Target: poly(A) polymerase from a Clostridiaceae bacterium (possibly one domain of it): MKKIKIKKVNIDAFIAALDNCKGNVWLTTDEGDKYNLRSKLSQLVGLSSILKGADIVDAELLIENEEDAPILLTHLMYG

Starting design, an antibody Fv with each chain numbered sequentially from its first residue: VH: EVQLAESGGGLVQPGGSLRLSCAASGFTLSSYFMHWVRQVTGNGLEWVSTIFRRGSTNYSDSVKGRFTVSRENAKNALFLQINGLRAGDTAVYYCARLDYPDDVLSQLWGRGTLVTVSS VL: DIQMTQSPSSLSASLGDRVTITCRASQTTSSVLNWYQQKPGKAPKLLIYGTSNLEIGVPSRFSGSGSGTDFTLTISSLQPEDFATYYCQQLRLGLRWTFGQGTRLEIK

All structures here are models, and every change in binding is a computed prediction, not a laboratory observation.

## Trial 1: VH Asn58Gly, VL Leu95Arg

The mutations were VH Asn58Gly in CDR-H2 and VL Leu95Arg in CDR-L3. Together they were predicted to weaken binding greatly, so the starting design remained the current lead. VH Asn58 had made no lasting contact with the target. VL Leu95 had packed against target Val45 and Ser48, and its backbone had hydrogen-bonded to Ser48. The variant could not be placed reliably on the target, so its new contacts are unknown. A likely reason is that a long, charged arginine suited the spot beside Val45 poorly, though the pair was not separated.

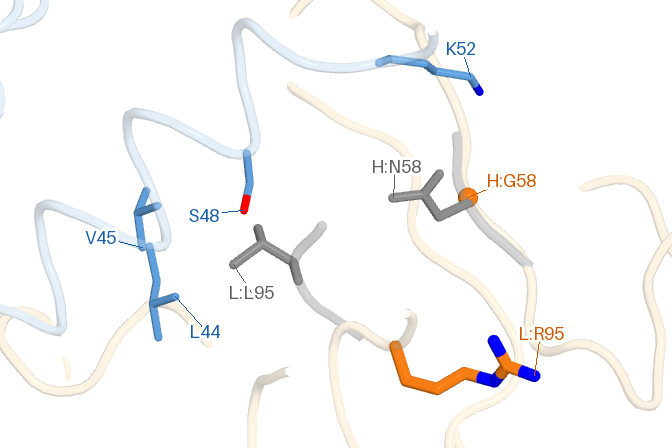
VL Leu95Arg and VH Asn58Gly laid onto the earlier design's pose, with the old side chains in gray, the new ones in orange and target Leu44, Val45, Ser48 and Lys52 in blue. In every panel, a dashed line is a polar contact in that particular model; a bond that most other predictions lack is treated as absent in the text.

## Trial 2: VH Tyr100His, VL Ser30Lys

This trial combined VH Tyr100His in CDR-H3 with VL Ser30Lys in CDR-L1. The predicted effect was positive, and the double mutant became the current lead. VH Tyr100 had packed on target Tyr35, Leu41 and Val45 and hydrogen-bonded to Tyr35. His100 kept that packing, added Ser42, and exchanged the Tyr35 hydrogen bond for one to Ser42. VL Lys30 packed on Ile15, as Ser30 had. Nearby, VL Tyr49 gained packing on Leu41 and VL Leu91 on Leu44, while VH Leu105 lost Leu41. Histidine, both aromatic and polar, probably suited this mixed patch, but the share of each mutation is unknown.

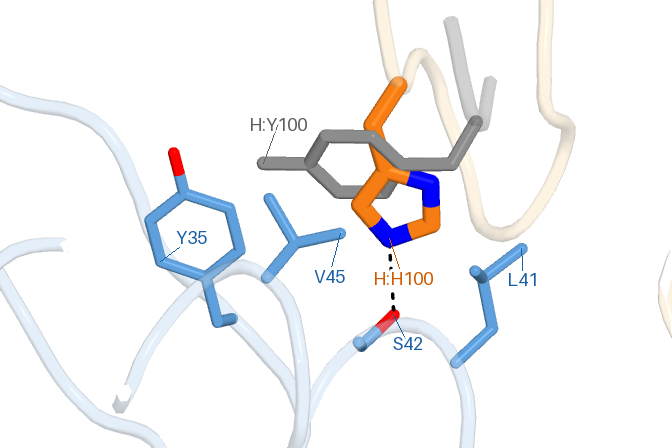
VH Tyr100His beside target Tyr35, Leu41, Ser42 and Val45.

## Trial 3: VH Phe52Tyr, VH Arg54Ser

Two CDR-H2 mutations were made, VH Phe52Tyr and VH Arg54Ser. Predicted affinity fell sharply, and the current lead stayed in place. In the lead, VH Phe52 packed on target Ser48 and Ser49, while VH Arg54 formed a salt bridge with Asp30. No trustworthy placement came out for the variant, so neither replacement's contacts could be read. Tyrosine's added hydroxyl may not have been tolerated where Phe52 packed, but the serine also gave up a positive charge, and the two effects could not be told apart.

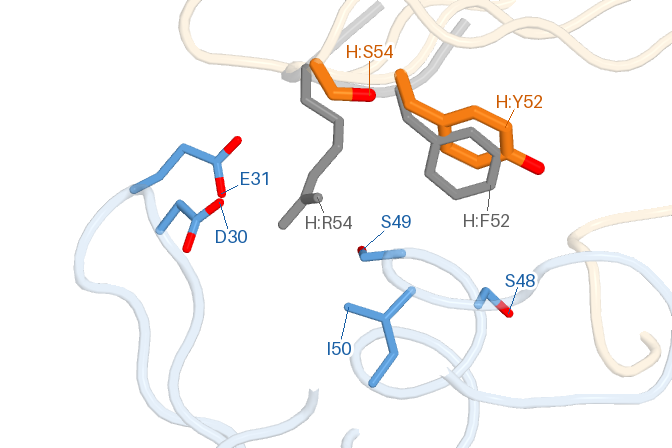
VH Phe52Tyr and Arg54Ser laid onto the earlier design's pose, near target Asp30, Glu31, Ser48, Ser49 and Ile50.

## Trial 4: VL Ser31Ile, VL Val32Trp, VL Leu95Phe

The light chain took three mutations: Ser31Ile and Val32Trp in CDR-L1, and Leu95Phe in CDR-L3. The trio was expected to hurt binding badly and was not carried forward. Before the change, VL Ser31 only grazed target Leu44, Val32 packed on Leu41, and Leu95 packed on Val45 and Ser48. The model gave no dependable position for the altered complex. Tryptophan is far larger than valine and may have been too bulky for its place against the helix, but any of the three could have contributed.

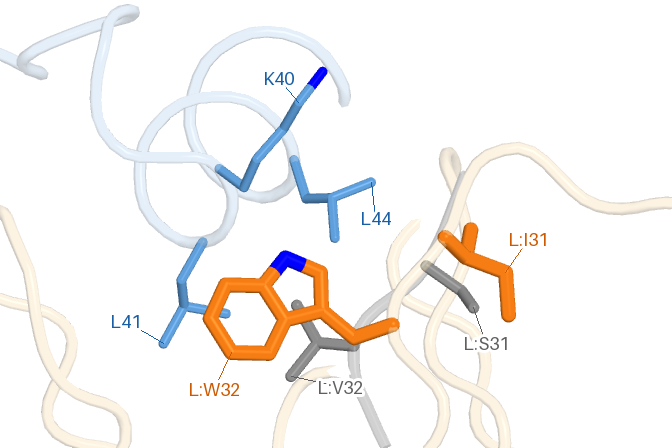
VL Val32Trp and Ser31Ile near target Lys40, Leu41 and Leu44.

## Trial 5: VH Phe52Tyr, VH Arg54Ser, VL Leu93Ser

The CDR-H2 pair from trial 3 returned, now joined by VL Leu93Ser in CDR-L3. Binding was again predicted to be much weaker, and the current lead did not change. VL Leu93 had lain lightly against target Ile11, Leu44, Leu47 and Ser48. Serine is smaller and more polar, which would be expected to suit those mostly greasy neighbors less well. Still, the heavy-chain pair had done as badly without it, and this complex could not be placed with confidence either, so the trial said little about position 93 itself.

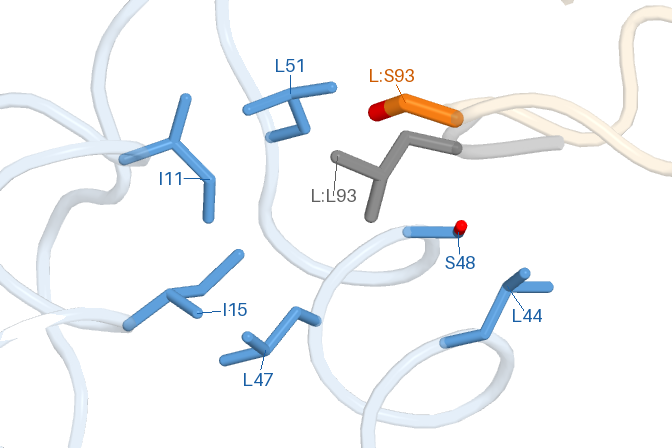
VL Leu93Ser laid onto the earlier design's pose, with target Ile11, Ile15, Leu44, Leu47, Ser48 and Leu51.

## Trial 6: VH Asp103Arg, VL Leu93Phe

VH Asp103Arg in CDR-H3 was paired with VL Leu93Phe in CDR-L3. The predicted effect was strongly negative, and the lead was kept. VL Phe93 actually gained contact, packing on target Ile11, Leu44, Leu47, Ser48 and Leu51. On the heavy chain, Asp103 had hydrogen-bonded to Ser39 and Ser42, whereas Arg103 held no lasting contact. VH His100 also lost its packing on Leu41 and Ser42 and its hydrogen bond to Ser42, while VH Val104 began to pack on Leu41. The longer arginine probably could not take aspartate's place, and the extra light-chain packing did not make up the difference.

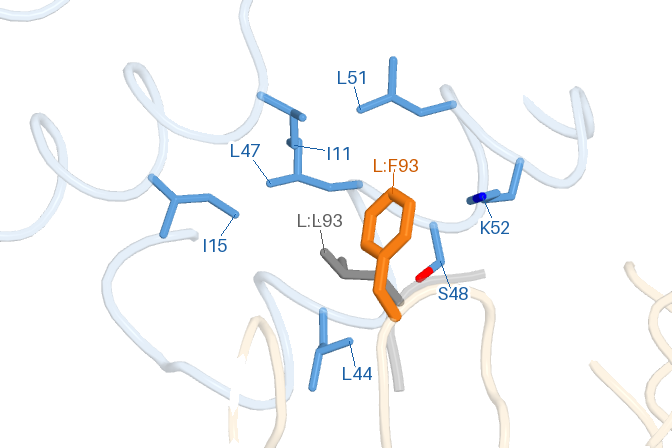
VL Leu93Phe with target Ile11, Ile15, Leu44, Leu47, Ser48, Leu51 and Lys52.

## Trial 7: VH His100Phe, VH Asp103Gln, VL Gly94Met

Three mutations were combined: VH His100Phe and Asp103Gln in CDR-H3, and VL Gly94Met in CDR-L3. Predicted affinity decreased, so the variant was set aside. VH Phe100 packed on the same target residues as His100 (Tyr35, Leu41, Ser42 and Val45) but lost the hydrogen bond to Ser42. VH Gln103 only brushed Asn36, Ser39 and Ser42, where Asp103 had hydrogen-bonded to both serines. VL Met94 kept the backbone hydrogen bond to Ser48 and added packing on Leu51. The lost polar links in CDR-H3 probably outweighed that added greasy contact.

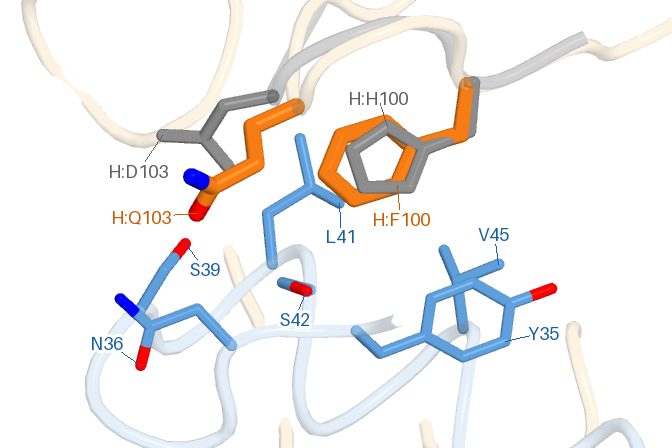
VH His100Phe and Asp103Gln with target Tyr35, Asn36, Ser39, Leu41, Ser42 and Val45.

## Trial 8: VL Lys30Tyr, VL Val32Ile, VL Arg92Thr

All three mutations were in the light chain: Lys30Tyr and Val32Ile in CDR-L1, and Arg92Thr in CDR-L3. Together they were predicted to strengthen binding, and the triple mutant became the current lead. VL Lys30 had packed only on target Ile15. Tyr30 packed on Ile15, Gln43 and Leu44, and hydrogen-bonded to Gln43 and to the backbone of Leu44. VL Ile32 added Leu44 to the packing on Leu41. Residue 92 stayed at the fringe, just touching Leu44 and Ser48. Elsewhere, VH Arg54 gave up its salt bridge with Asp30 for a hydrogen bond to the backbone of Ser49, VH Leu105 regained Leu41, and VL Tyr49 lost it. The larger CDR-L1 side chains probably helped by covering more of the helix surface.

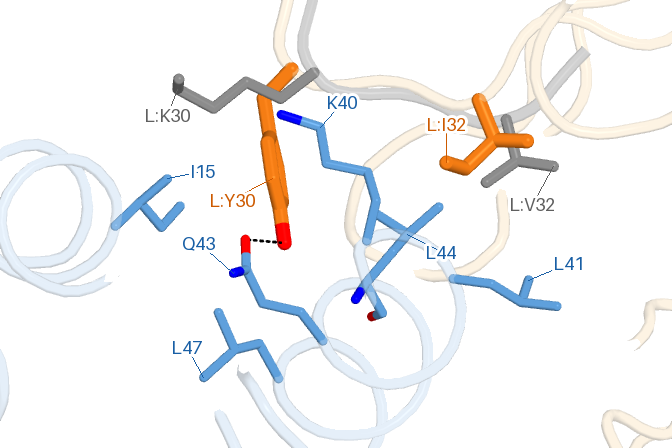
VL Lys30Tyr and Val32Ile with target Ile15, Lys40, Leu41, Gln43, Leu44 and Leu47.

## Trial 9: VL Ser31Asn, VL Gly94Ile

The light chain received Ser31Asn in CDR-L1 and Gly94Ile in CDR-L3. A large drop in predicted affinity followed, and the lead stood. Position 31 had no lasting target contact before or after. At position 94, the backbone hydrogen bond to target Ser48 survived the switch to isoleucine. The contacts therefore do not explain the result.

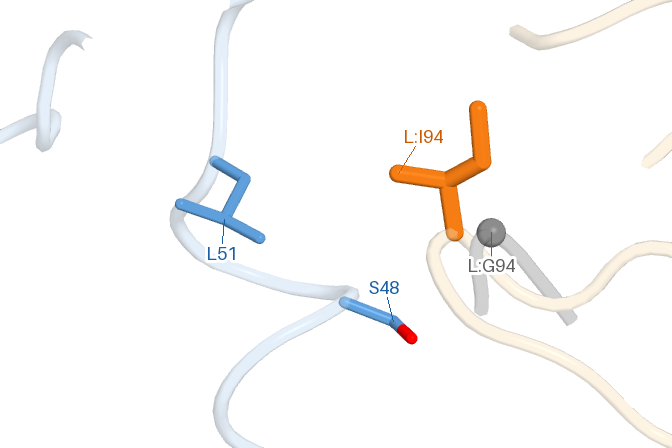
VL Gly94Ile with target Ser48 and Leu51.

## Trial 10: VH Arg53His, VH Val104Leu, VL Leu91Ile

Here VH Arg53His in CDR-H2 came with VH Val104Leu in CDR-H3 and VL Leu91Ile in CDR-L3. The combination was expected to hurt binding severely and was dropped. VH Arg53 had formed a salt bridge with target Asp33 and a hydrogen bond to Tyr35. His53 kept only a hydrogen bond and packing on Asp33. VH Leu104 lost a faint touch on Leu41, and VL Ile91 still packed on Leu44. Hydrogen bonds from VH Arg54 to the backbone of Ser49 and from VH Asp103 to Ser42 also disappeared, while VL Leu93 shifted its packing from Leu47 to Ile11. Histidine is often uncharged, so it was probably a weaker partner for Asp33, though the other mutations may have mattered too.

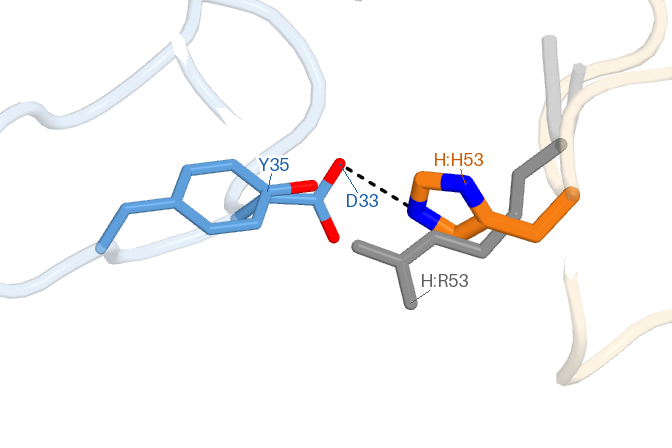
VH Arg53His with target Asp33 and Tyr35.

## Trial 11: VH Arg54Ser, VL Ile32Leu

VH Arg54Ser in CDR-H2 was tested with VL Ile32Leu in CDR-L1. Predicted affinity was essentially unchanged, and the lead was retained. VH Arg54 had packed on target Glu31 and hydrogen-bonded to the backbone of Ser49; Ser54 held neither contact. VL Leu32 packed on Leu41 and Leu44, as Ile32 had, and also reached Lys40. VL Leu93 again traded Leu47 for Ile11. The added packing at 32 may have offset the loss at 54, but the two were not tested apart.

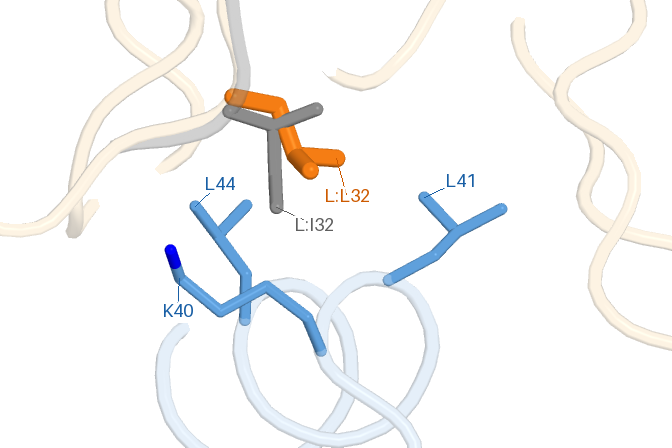
VL Ile32Leu with target Lys40, Leu41 and Leu44.

## Trial 12: VH Asp103Met, VH Leu105Tyr

Both mutations, VH Asp103Met and VH Leu105Tyr, were in CDR-H3. They were predicted to weaken binding, and the lead held. VH Tyr105 still packed on target Leu41, as Leu105 had. VH Met103 kept no lasting contact, losing Asp103's hydrogen bonds to Ser39 and Ser42 and its packing on Ser39. VH Arg53 lost its hydrogen bond to Tyr35, and VH His100 its packing on Leu41. There were gains as well: VH Arg54 swapped its hydrogen bond to the backbone of Ser49 for a salt bridge with Glu31, the backbone of VL Ser31 hydrogen-bonded to Lys40, and VL Leu93 packed on Ile11. Methionine, being nonpolar, probably suited the two serines poorly.

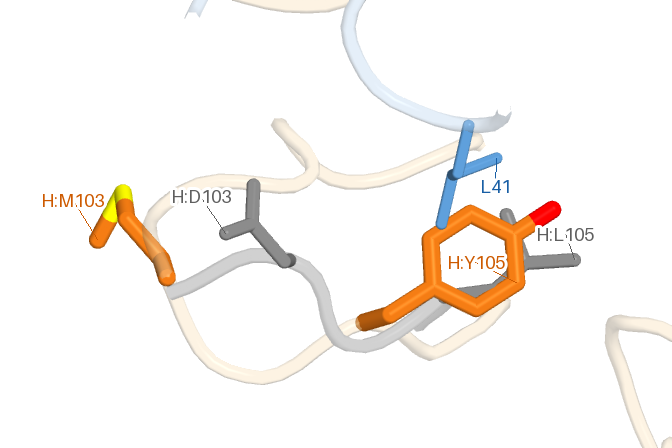
VH Asp103Met and Leu105Tyr beside target Leu41, with the old binder laid onto the new pose.

## Trial 13: VH Phe52Leu, VH Arg53Ser

Neighboring CDR-H2 residues were changed by VH Phe52Leu and VH Arg53Ser. The predicted effect was strongly negative, leaving the lead as it was. VH Phe52 had packed on target Ser48 and Ser49, but Leu52 hardly reached Ser48. VH Ser53 lost both the salt bridge with Asp33 and the hydrogen bond to Tyr35. VH Arg54 also lost its hydrogen bond to the backbone of Ser49, and the backbone of VL Ser31 gained one to Lys40. Losing an aromatic ring and a positive charge together probably accounted for the fall, in unknown proportions.

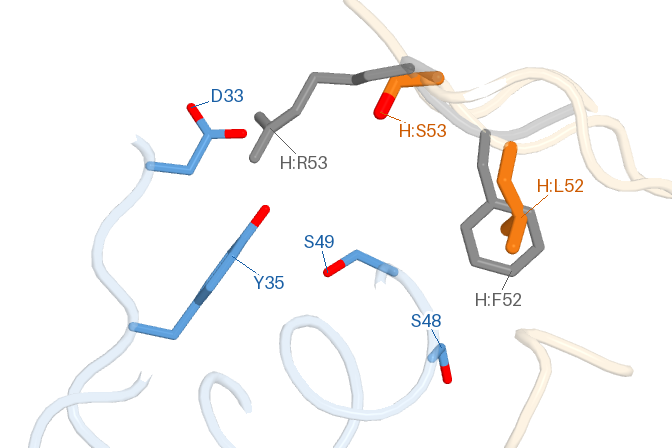
VH Phe52Leu and Arg53Ser with target Asp33, Tyr35, Ser48 and Ser49.

## Trial 14: VH Arg53Lys, VL Thr92Arg

VH Arg53Lys in CDR-H2 was combined with VL Thr92Arg in CDR-L3, which restored the starting residue at 92. Predicted affinity rose, and this version became the current lead. VH Lys53 kept the salt bridge with target Asp33 but not the hydrogen bond to Tyr35. VL Arg92 touched Leu44 and Ser48 as lightly as threonine had. VL Tyr30 moved its hydrogen bonding from Gln43 and the backbone of Leu44 to Asp12, on which it also packed, and VL Tyr49 regained Leu41. Lysine's positive charge probably explains why position 53 tolerated the change; the source of the gain is less clear.

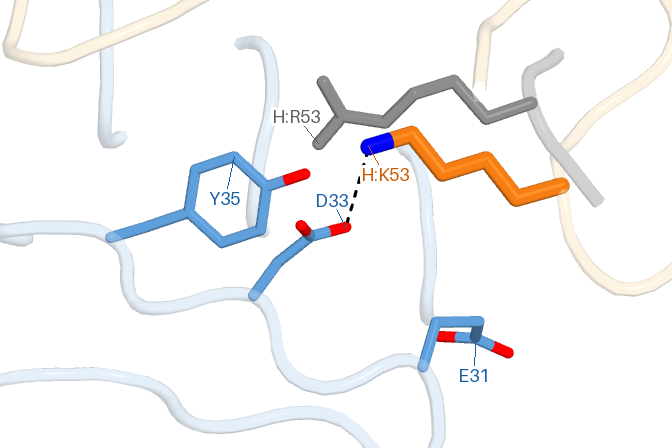
VH Arg53Lys with target Glu31, Asp33 and Tyr35.

## Trial 15: VH Arg54Val, VL Tyr30Asn, VL Ser31Asp

VH Arg54Val in CDR-H2 was joined by two CDR-L1 mutations, VL Tyr30Asn and VL Ser31Asp. Binding was predicted to weaken, and the lead remained. VH Arg54 had formed a salt bridge with target Glu31, while Val54 merely packed on it. VL Tyr30 had hydrogen-bonded to Asp12 and packed on Asp12 and Ile15; Asn30 just skimmed Ile15. VL Asp31 lost the backbone hydrogen bond that Ser31 had made to Lys40, and VL Leu93 lost Leu51. The smaller, non-aromatic asparagine probably covered too little of the surface, but three changes came at once.

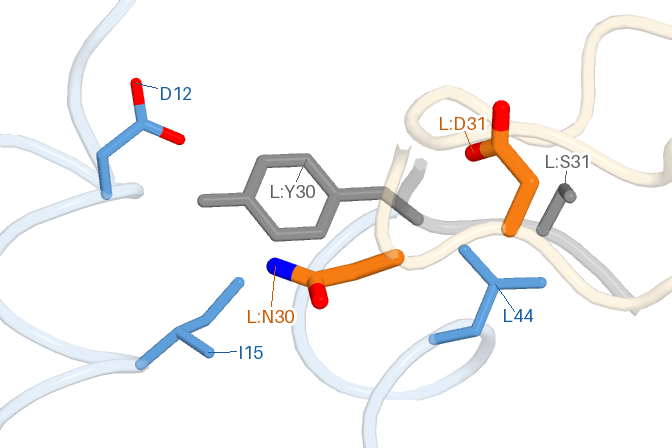
VL Tyr30Asn and Ser31Asp with target Asp12, Ile15 and Leu44.

## Trial 16: VH Phe52Asn, VH Asp103Glu

The mutations were VH Phe52Asn in CDR-H2 and VH Asp103Glu in CDR-H3. Predicted affinity fell steeply, and the lead was unchanged. VH Asn52 replaced packing on target Ser48 and Ser49 with a hydrogen bond to the backbone of Ser48. VH Glu103 touched Asn36, Ser39, Leu41 and Ser42 only lightly, without Asp103's hydrogen bonds to Ser39 and Ser42. New contacts formed from VH Phe33 to Ser49, from VH Arg54 to the backbone of Val57 and from VL Leu93 to Leu47, yet they did not rescue the prediction. Since glutamate keeps the charge, its extra length was probably part of the problem at 103.

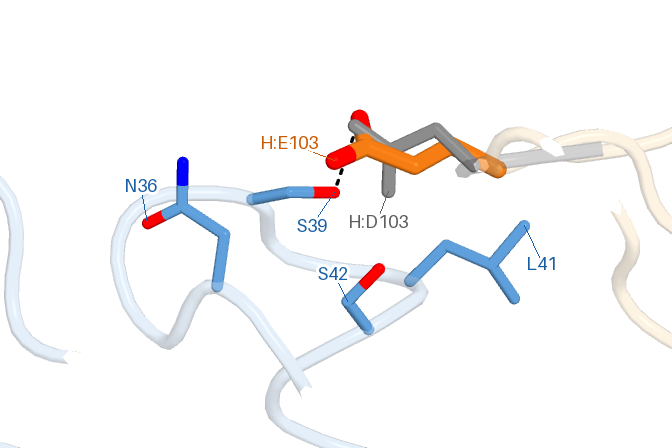
VH Asp103Glu with target Asn36, Ser39, Leu41 and Ser42.

## Final design

The lead from trial 14 was the best overall, with predicted affinity far above the start. It carried VH Arg53Lys and Tyr100His, and VL Ser30Tyr and Val32Ile.

Final design, VH and VL: VH: EVQLAESGGGLVQPGGSLRLSCAASGFTLSSYFMHWVRQVTGNGLEWVSTIFKRGSTNYSDSVKGRFTVSRENAKNALFLQINGLRAGDTAVYYCARLDHPDDVLSQLWGRGTLVTVSS VL: DIQMTQSPSSLSASLGDRVTITCRASQTTYSILNWYQQKPGKAPKLLIYGTSNLEIGVPSRFSGSGSGTDFTLTISSLQPEDFATYYCQQLRLGLRWTFGQGTRLEIK

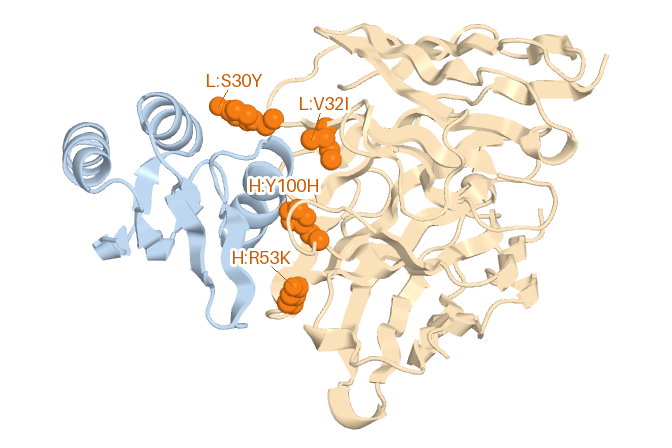
The whole final complex, with the target in pale blue, the binder in pale orange and the side chains that differ from the start as orange spheres.

## What this target wants from a binder

The predictions favor a greasy center with polar and charged contacts around it. In the light chain, leucines at 91, 93 and 95 and a mid-sized aliphatic residue at 32 covered target Leu41, Leu44, Val45 and Leu51. Valine, isoleucine and leucine all served at 32, while tryptophan appeared only in a failed trio. Tyrosine was the favored choice at VL 30, and glycine at VL 94, where methionine and isoleucine both came in losing combinations.

In the heavy chain, Phe52 looked hardest to replace: tyrosine, leucine and asparagine each came with a large predicted loss, though always alongside another mutation. Asp103 was similar, since arginine, glutamine, methionine and glutamate all lost its hydrogen bonds to target Ser39 and Ser42 and all sat in weaker variants. Position 53 favored a positive charge facing target Asp33, from arginine or lysine. Histidine was preferred at 100, where it combined packing with a hydrogen bond to Ser42.

VH Arg54 is less certain. It often paired with acidic target residues, yet one variant with serine there held level. VL 92 seemed permissive, as both arginine and threonine appeared in improved designs.

The predictions advise against charge at VL 95, bulk at VL 94, and trading polar contacts in CDR-H3 for extra greasy ones. Most of these lessons come from combined mutations, so single changes would be needed to confirm them.